The surface this nanobody covers on its target, a DUF4430 domain-containing protein from a Leptospiraceae bacterium, is made of strands, the loops around them and a short helix. It mixes aromatic and aliphatic side chains with charged ones and stretches of exposed backbone.

Target: MKAKWIIAILIVASLHCSPGEQSQSASGENSIEITLEGPSNAPEANKAIKVEFEEGTVLDLLLKTSSQGLLKFKYSGVGEKAFVESLQGVGPAGDGESGKYWIYSINGKLSNLGVGSQTIRGGDRLKWCYLSFAERNNCADK

Starting binder: QVQLVESGGGLVQPGRSLRLSCAASGYDLSLSWVAWYRQAPGKQRELVASITSADRTNYADSVKGRFTISRDNGKNTVYLQMNSLKPEDTAVYYCNVFVYDYWGQGTQVTVSS

Folding the sequences together gives this model.
């Protein structure tokens, strides 16, 4: 006599679950949350999106978001020298200690790499922050 | 783990040049955002120059045209070329990597006749 496993698969999406309030616990591994924290006077540079993405560079991800009409960006350079000139029409401003740039973190940790060198994969959280070098830790988790 | 070593400081006369080096071990400076800071006695630490992962540079107004930041990825090193040095450039110079917020011993630069 074979023991039959009683497969009572009931995923209750509307109840208070222990796993927390994430949108999905398993199937989100092929998507990336992208958050933009831009200047306050540029509403389109202050938003969050979610995009399907398996693996590649941050540049590959940005190119995909642009092809889907989700984000607008401009960049210069190629490969590991690629540089994001603007996101949502906002680019670098100021010089010296007042200089502001788009910087980013992945899973709450600042990236020191350019967009053409930094790898990223589904399940990651990407945050873009419009900050000076001195303010850079404001883009990372505390 | 990660270690940044500043070197190349010294005592020089006004108008002379020095080249500072920031060498890393345990961390790859290749395409990293790196900054040079300086701190004179009794003063706050101030940004001197930075270089982004795409080799875009930024300078404090007080050093523009005199100082140049550059990198040599083959040596895992970032440089600060300091020309036309002035007594006001006297300070301890530190390098700082964007992703780590810690400071080493620095390298002393003294510009005096």
């Amino acid at each position: 006599m074979k023991a039959k496993w009683i497969i009572a698969i009931l995923i209750v999406a509307s109840l208070h679950c222990s796993p927390g309030e994430q949108s999905q616990s398993a199937s989100g591994e092929n998507s990336i949350e992208i958050t933009l924290e831009g200047p306050s006077n540029a509403p389109e540079a202050n938003k969050a999106i979610k995009v399907e993405f398996e693996e590649g560079t941050v540049l590959d991800l940005l190119l995909k978001t642009s092809s889907q009409g989700l984000l607008k960006f401009k960049y210069s350079g190629v490969g590991e020298k690629a540089f994001v000139e603007s996101l949502q029409g906002v680019g670098p401003a100021g010089d010296g200690e007042s200089g502001k740039y788009w910087i980013y973190s992945i899973n709450g940790k600042l990236s020191n790499l350019g967009v053409g060198s930094q790898t990223i994969r589904g399940g990651d959280r990407l945050k873009w922050c419009y900050l000076s070098f001195a303010e850079r830790n404001n883009c990372a988790d505390k | 783990q990660v270690q940044l070593v500043e070197s190349g400081g010294g005592l020089v006369q006004p108008g002379r040049s020095l080249r500072l080096s920031c060498a890393a071990s345990g961390y790859d400076l290749s395409l990293s955002w790196v900054a040079w800071y300086r701190q004179a006695p009794g003063k706050q630490r101030e940004l001197v120059a930075s270089i982004t992962s795409a080799d875009r540079t930024n300078y404090a107004d007080s050093v523009k045209g005199r100082f140049t930041i550059s990198r040599d990825n083959g040596k895992n090193t970032v440089y600060l070329q300091m020309n036309s040095l002035k007594p006001e450039d006297t300070a301890v110079y530190y390098c700082n990597v964007f992703v780590y917020d810690y400071w080493g011993q620095g390298t002393q630069v003294t510009v005096s006749s």

Every structure and binding outcome described here is a computational prediction, not a measurement. Residues are numbered sequentially along each chain, without an antibody numbering scheme. Each round makes substitutions in the template, the best design so far, and is judged against it.

## Round 1: R56D

The binder's R56, in CDR2, forms a salt bridge with target E85, hydrogen-bonds to S76 and lies against F83. The complex bearing R56D is likely looser than the template's. No reliable pose emerges, plausibly because aspartate is too short for these contacts and brings a negative charge toward E85.

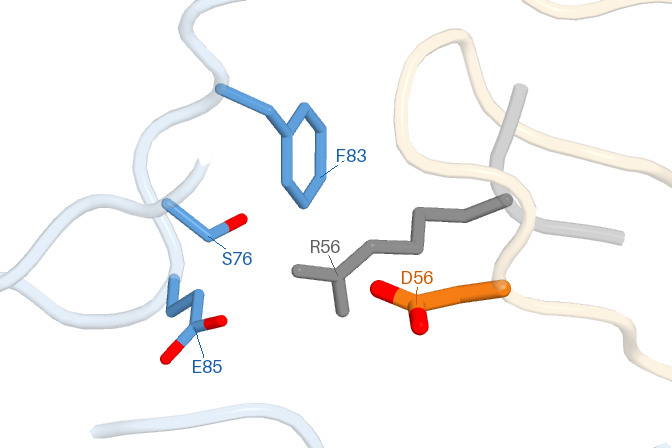
R56D beside target S76, F83 and E85, with the old side chain gray, the new one orange and target residues blue. Only one of the repeated predictions is pictured each time, with dashes for its possible hydrogen bonds; some don't hold up in repeat predictions, and the text doesn't count them.

## Round 2: F98Y

In CDR3, F98 nestles among target I103, L110, S111, N112, F133 and R136, and its backbone hydrogen-bonds to R136. Incorporating F98Y is predicted to reduce affinity. The variant cannot be placed with confidence; this largely hydrophobic site may have no room or partner for an added hydroxyl.

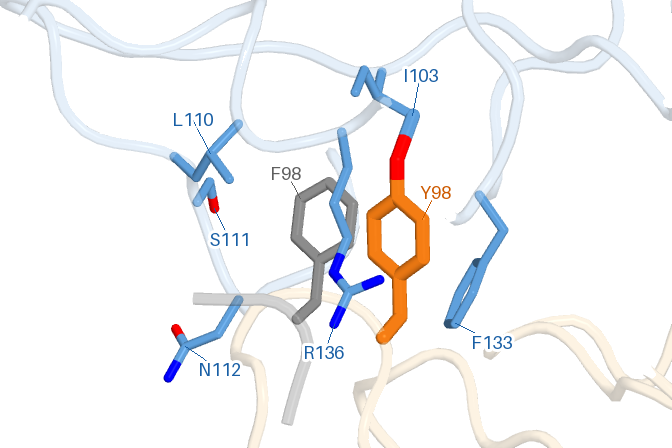
F98Y among target I103, L110, S111, N112, F133 and R136.

## Round 3: N58L

N58, in CDR2, rests on target G96 and hydrogen-bonds to its backbone. Compared with the template, the binder carrying N58L shows a predicted loss of affinity. Its pose is uncertain, but leucine resembles asparagine in size and cannot make that hydrogen bond, which suggests the amide matters.

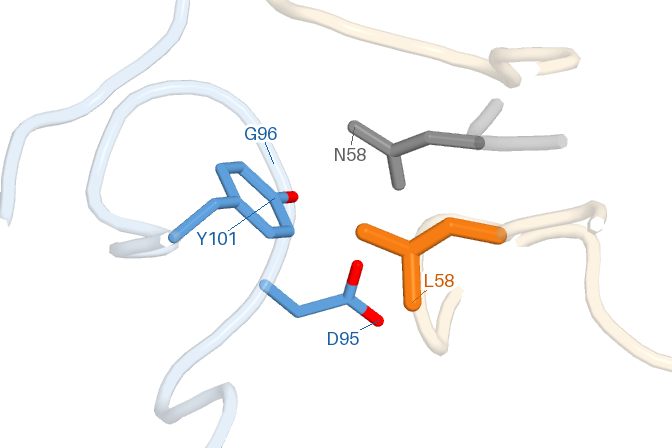
N58L near target D95, G96 and Y101.

## Round 4: S30D and D101E

The binder's S30, in CDR1, has no lasting contact, while its D101, in CDR3, forms a salt bridge with target R136. S30D and D101E leave it an equally good binder in the prediction. D30 also makes no steady contact; E101 keeps the bridge and reaches target N137. The binder's V97 gains a backbone hydrogen bond to R136, but its E46 now lies near the like-charged target E97, so gains and costs may cancel.

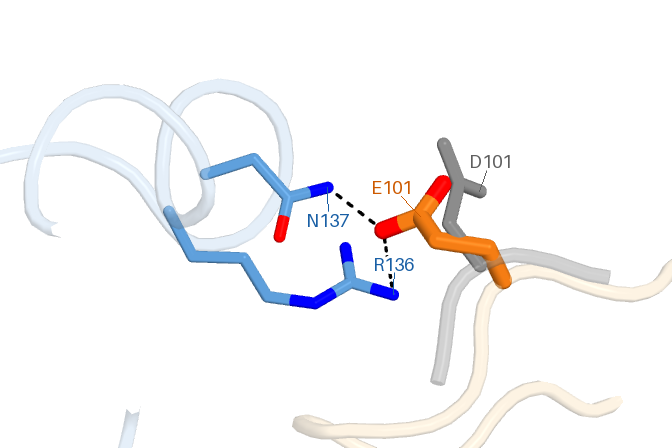
D101E with target R136 and N137.

## Round 5: A54D

A54, in CDR2, sits against the ring of target F83. The A54D variant's computed binding is judged worse than the template's. No dependable pose is found; pressing a carboxylate against an aromatic face probably strips it of water with little in return.

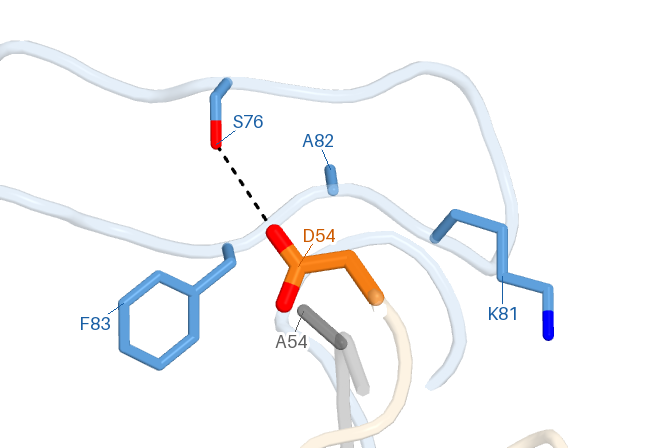
A54D near target S76, K81, A82 and F83.

## Round 6: F98E

F98E replaces the CDR3 ring that lies between target I103, L110, F133 and their neighbors. The modelled verdict is a probable loss in affinity. The binding mode is unresolved. Although target R136 is close, a charged side chain seems ill suited to the hydrophobic residues around it.

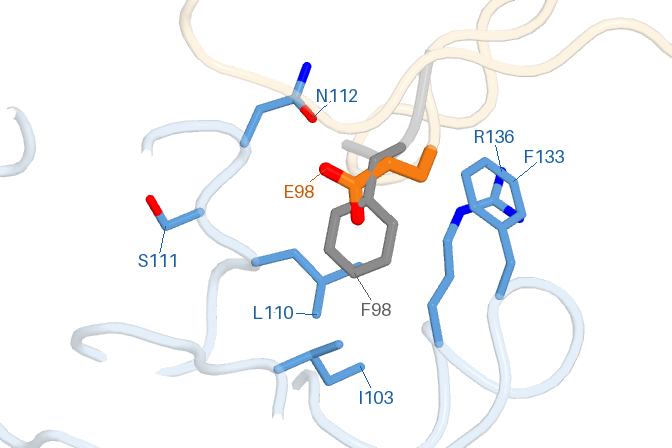
F98E, laid onto the template's pose, among target I103, L110, S111, N112, F133 and R136.

## Round 7: L31Q and T52M

L31, in CDR1, leans on target E80 and K81, and T52, in CDR2, only grazes F83. The complex bearing L31Q and T52M is likely much tighter than the template's.

Q31 lies against target L113 and hydrogen-bonds to S117 and the G114 backbone, while M52 spans the rings of target F83 and Y101. Elsewhere, the binder's A54 meets K81, N58 bonds to the G94 backbone and V97's backbone bonds to R136, though F98 loses touch with N112. An amide finding polar partners and a flexible hydrophobe filling a gap could both help, but their shares cannot be separated. This variant becomes the template.

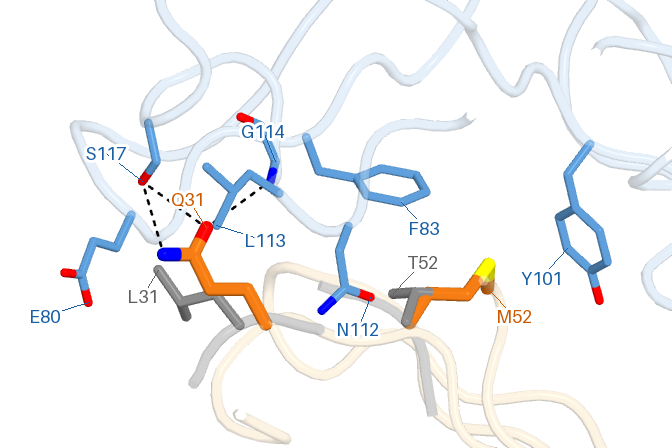
L31Q and T52M with target E80, F83, Y101, N112, L113, G114 and S117.

## Round 8: D28G and S32Y

Both D28 and S32, in CDR1, hydrogen-bond to target N112, D28 through its backbone. Incorporating D28G and S32Y is expected to reduce affinity sharply. G28 makes no stable contact, and Y32 rests on target N112 and L113 without the hydrogen bond. The binder's Q31 trades its bond to G114 for one to E80, and A54 and N58 lose contacts. Added flexibility, added bulk or both may unsettle the loop.

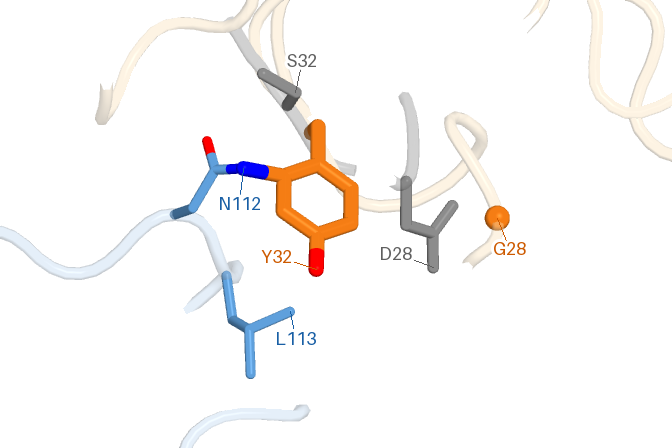
S32Y and D28G near target N112 and L113.

## Round 9: F98L

In the current template, F98 contacts target I103, L110, S111 and R136. By comparison, the binder carrying F98L shows a large predicted loss of affinity. L98 retains only its packing and backbone bond with R136, and the binder's N58 loses its bond to G94. In this setting, the smaller side chain apparently leaves the site underfilled.

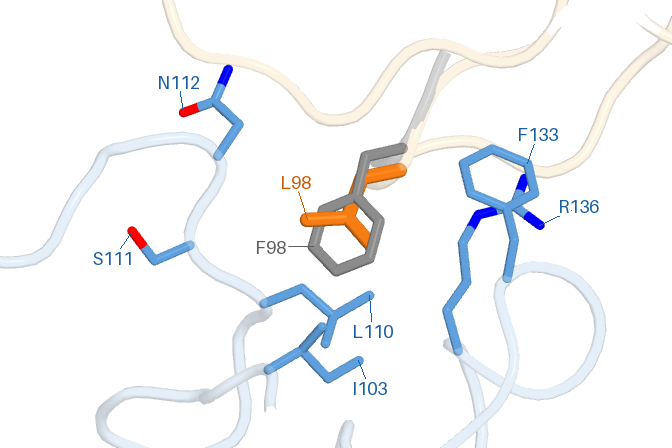
F98L among target I103, L110, S111, N112, F133 and R136.

## Round 10: N96L

N96, in CDR3, hydrogen-bonded to target R136 in the starting design but now merely brushes it and F133. N96L leaves the nanobody a stronger binder in the prediction. L96 packs against target F133, so the gain likely comes from replacing an underused polar group with a hydrophobic one beside the ring. N96L joins the template.

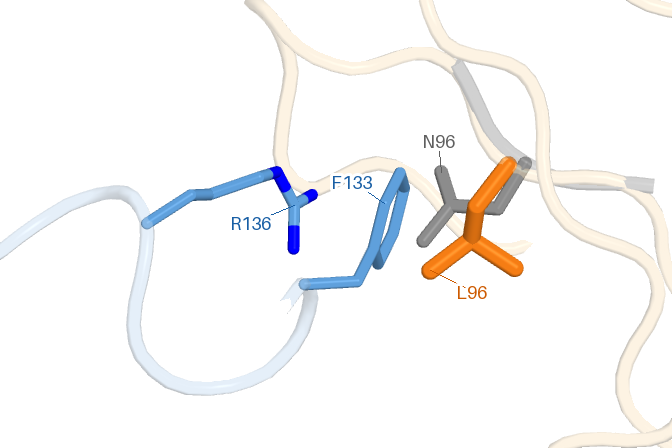
N96L with target F133 and R136.

## Round 11: W33F and M52S

W33, in CDR1, covers target Y101, I103 and F133, and M52 touches F83 and Y101. With W33F and M52S, computed binding is judged far worse. No trustworthy pose results. Both substitutions shrink side chains over the same aromatic patch and probably leave a gap, though neither can be blamed alone.

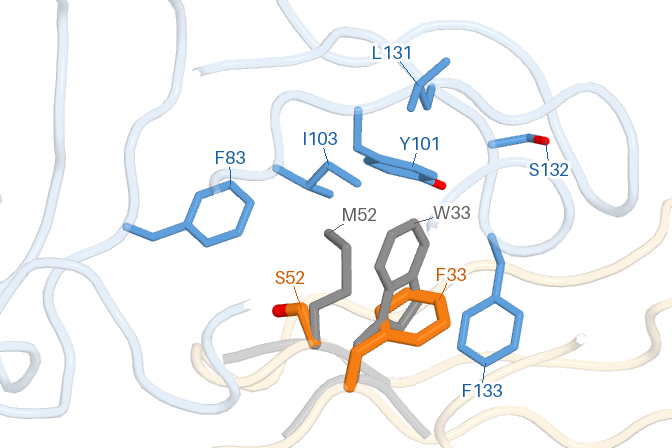
W33F and M52S, laid onto the template's pose, near target F83, Y101, I103, L131, S132 and F133.

## Round 12: S53W and N58H

S53, in CDR2, skims target A82, F83 and G114. N58 now hydrogen-bonds to target Y101 and the backbones of G94 and G96, and rests on D95. The modelled reading of S53W with N58H is a probable loss in affinity.

W53 lies along target N112, L113 and G114 and bonds to the N112 backbone, but H58 keeps only packing with Y101. In CDR1, W33 gains a backbone bond to N112, while Y27 and Q31 lose contacts. The new packing seemingly fails to repay these losses.

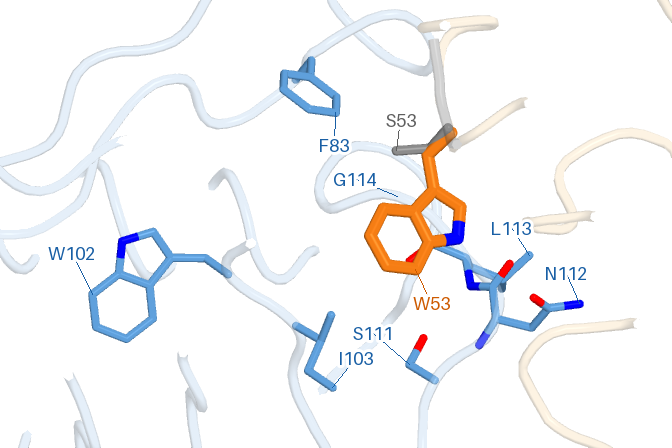
S53W near target F83, W102, I103, S111, N112, L113 and G114.

## Round 13: R56M and N58Y

R56 engages target S76, F83 and E85, while N58 bonds to Y101 and the loop from G94 to G96. The complex bearing R56M and N58Y is likely much looser than the template's. Its geometry is uncertain. Methionine cannot form the salt bridge and tyrosine is unlikely to reproduce the amide's bonds, in keeping with earlier losses at both positions.

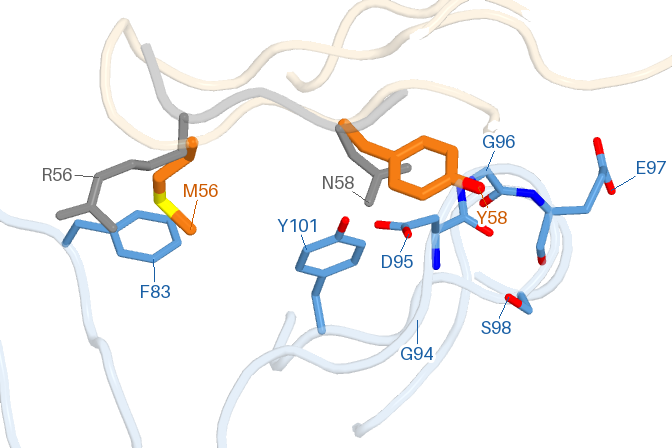
N58Y and R56M, laid onto the template's pose, near target F83, G94, D95, G96, E97, S98 and Y101.

## Round 14: V97E

The binder's V97, in CDR3, touches target R136 only through a backbone hydrogen bond. Incorporating V97E is not expected to alter affinity. E97 lightly touches target N112, F133 and R136, and backbone bonds from binder positions 97 and 100 to R136 drop away. The contacts do not explain why this costs nothing. The template keeps valine.

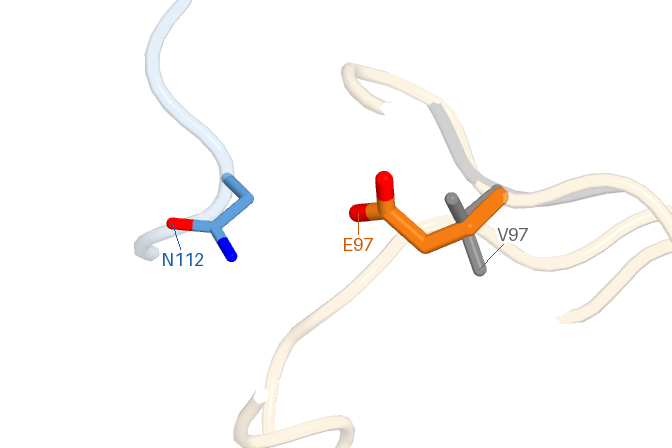
V97E near target N112.

## Round 15: Y59D and F98E

Y59, in CDR2, shares a backbone-to-backbone hydrogen bond with target G96, and F98 occupies the site around I103, L110 and F133. Compared with the template, the binder carrying Y59D and F98E shows a large predicted loss of affinity. No convincing pose appears. F98E was already unfavorable alone, so the effect of Y59D remains unclear.

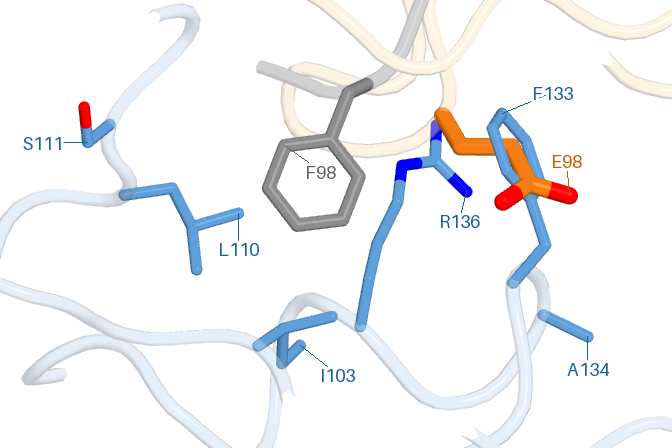
F98E, laid onto the template's pose, among target I103, L110, S111, F133, A134 and R136.

## Round 16: S53G

S53 makes only glancing contact with target A82, F83 and G114. S53G leaves the nanobody a much weaker binder in the prediction. G53 just grazes F83, and although the binder's N58 gains packing on G96, its Q31 loses contact with E80, L113 and G114. Q31 also suffered in the variant carrying S53W, so serine may help hold the neighboring CDR1 in place.

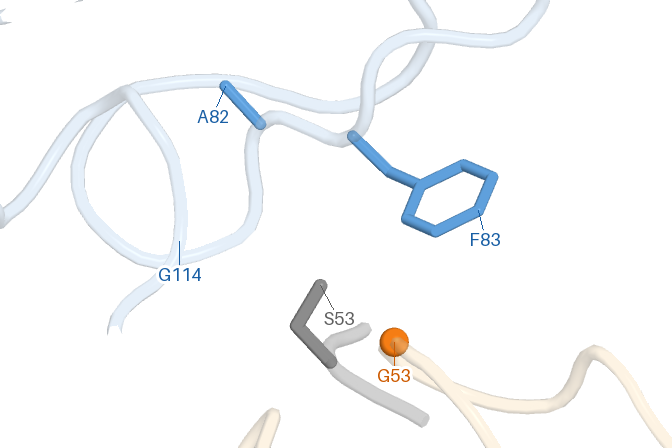
S53G near target A82, F83 and G114.

## Round 17: F98L and V99T

F98 contacts target I103, L110, S111, F133 and R136, and its CDR3 neighbor V99 touches L110 and N112. With F98L and V99T, computed binding is judged better than the template's.

L98 packs against target L110 and R136 and keeps its backbone bond, while T99 touches L110. The binder's W33 gains contact with S132, and Y27 loses N112. These contacts do not readily explain the gain. F98L fared badly in round 9, but it now has both L96 and T99 beside it, and either might let the loop seat leucine differently. Both substitutions are kept.

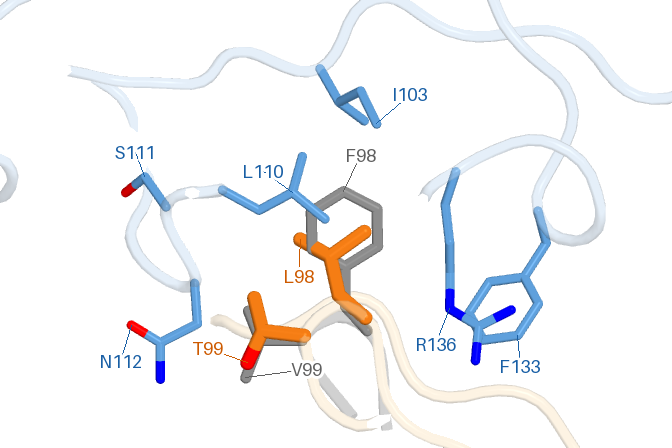
F98L and V99T among target I103, L110, S111, N112, F133 and R136.

## What the target asks of a binder

The best design carries L31Q, T52M, N96L, F98L and V99T. It has a confidently modelled interface and is predicted to bind far better than the starting nanobody.

Final binder: QVQLVESGGGLVQPGRSLRLSCAASGYDLSQSWVAWYRQAPGKQRELVASIMSADRTNYADSVKGRFTISRDNGKNTVYLQMNSLKPEDTAVYYCLVLTYDYWGQGTQVTVSS

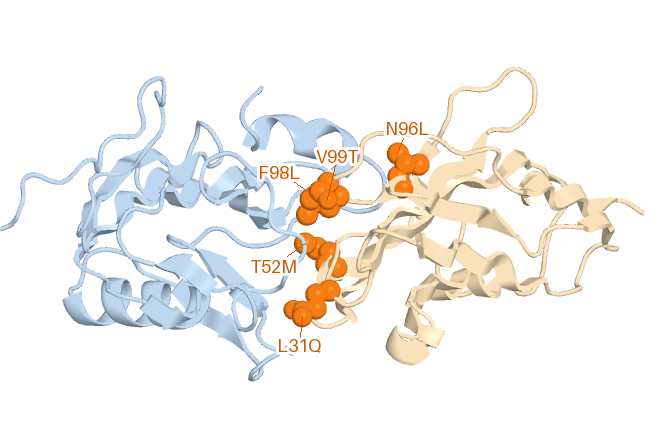
The final complex, with the target pale blue, the binder pale orange and side chains that differ from the start as orange spheres.

The predictions favor hydrophobic cover for target F83, Y101, I103 and F133, supplied by the binder's W33, M52 and L96, with a small, nonpolar A54 against F83. Binder position 98 also wants a hydrophobic side chain, near target L110 and R136: phenylalanine serves, and leucine is favored only in the design that also has L96 and T99.

Around this core, they favor well-placed polar groups. The binder's R56 pairs with target E85, N58 bonds to the backbone at G94 and G96, and Q31 reaches G114 and S117. Either acidic residue at binder position 101 can pair with target R136, and positions 30 and 97 appear tolerant.

The predictions argue against acidic residues at binder positions 54, 56 and 98, tyrosine at 98, glycine at 53 and replacing R56 or N58. They also disfavor shrinking W33 and M52 together, or combining glycine at 28 with tyrosine at 32, where CDR1 holds target N112.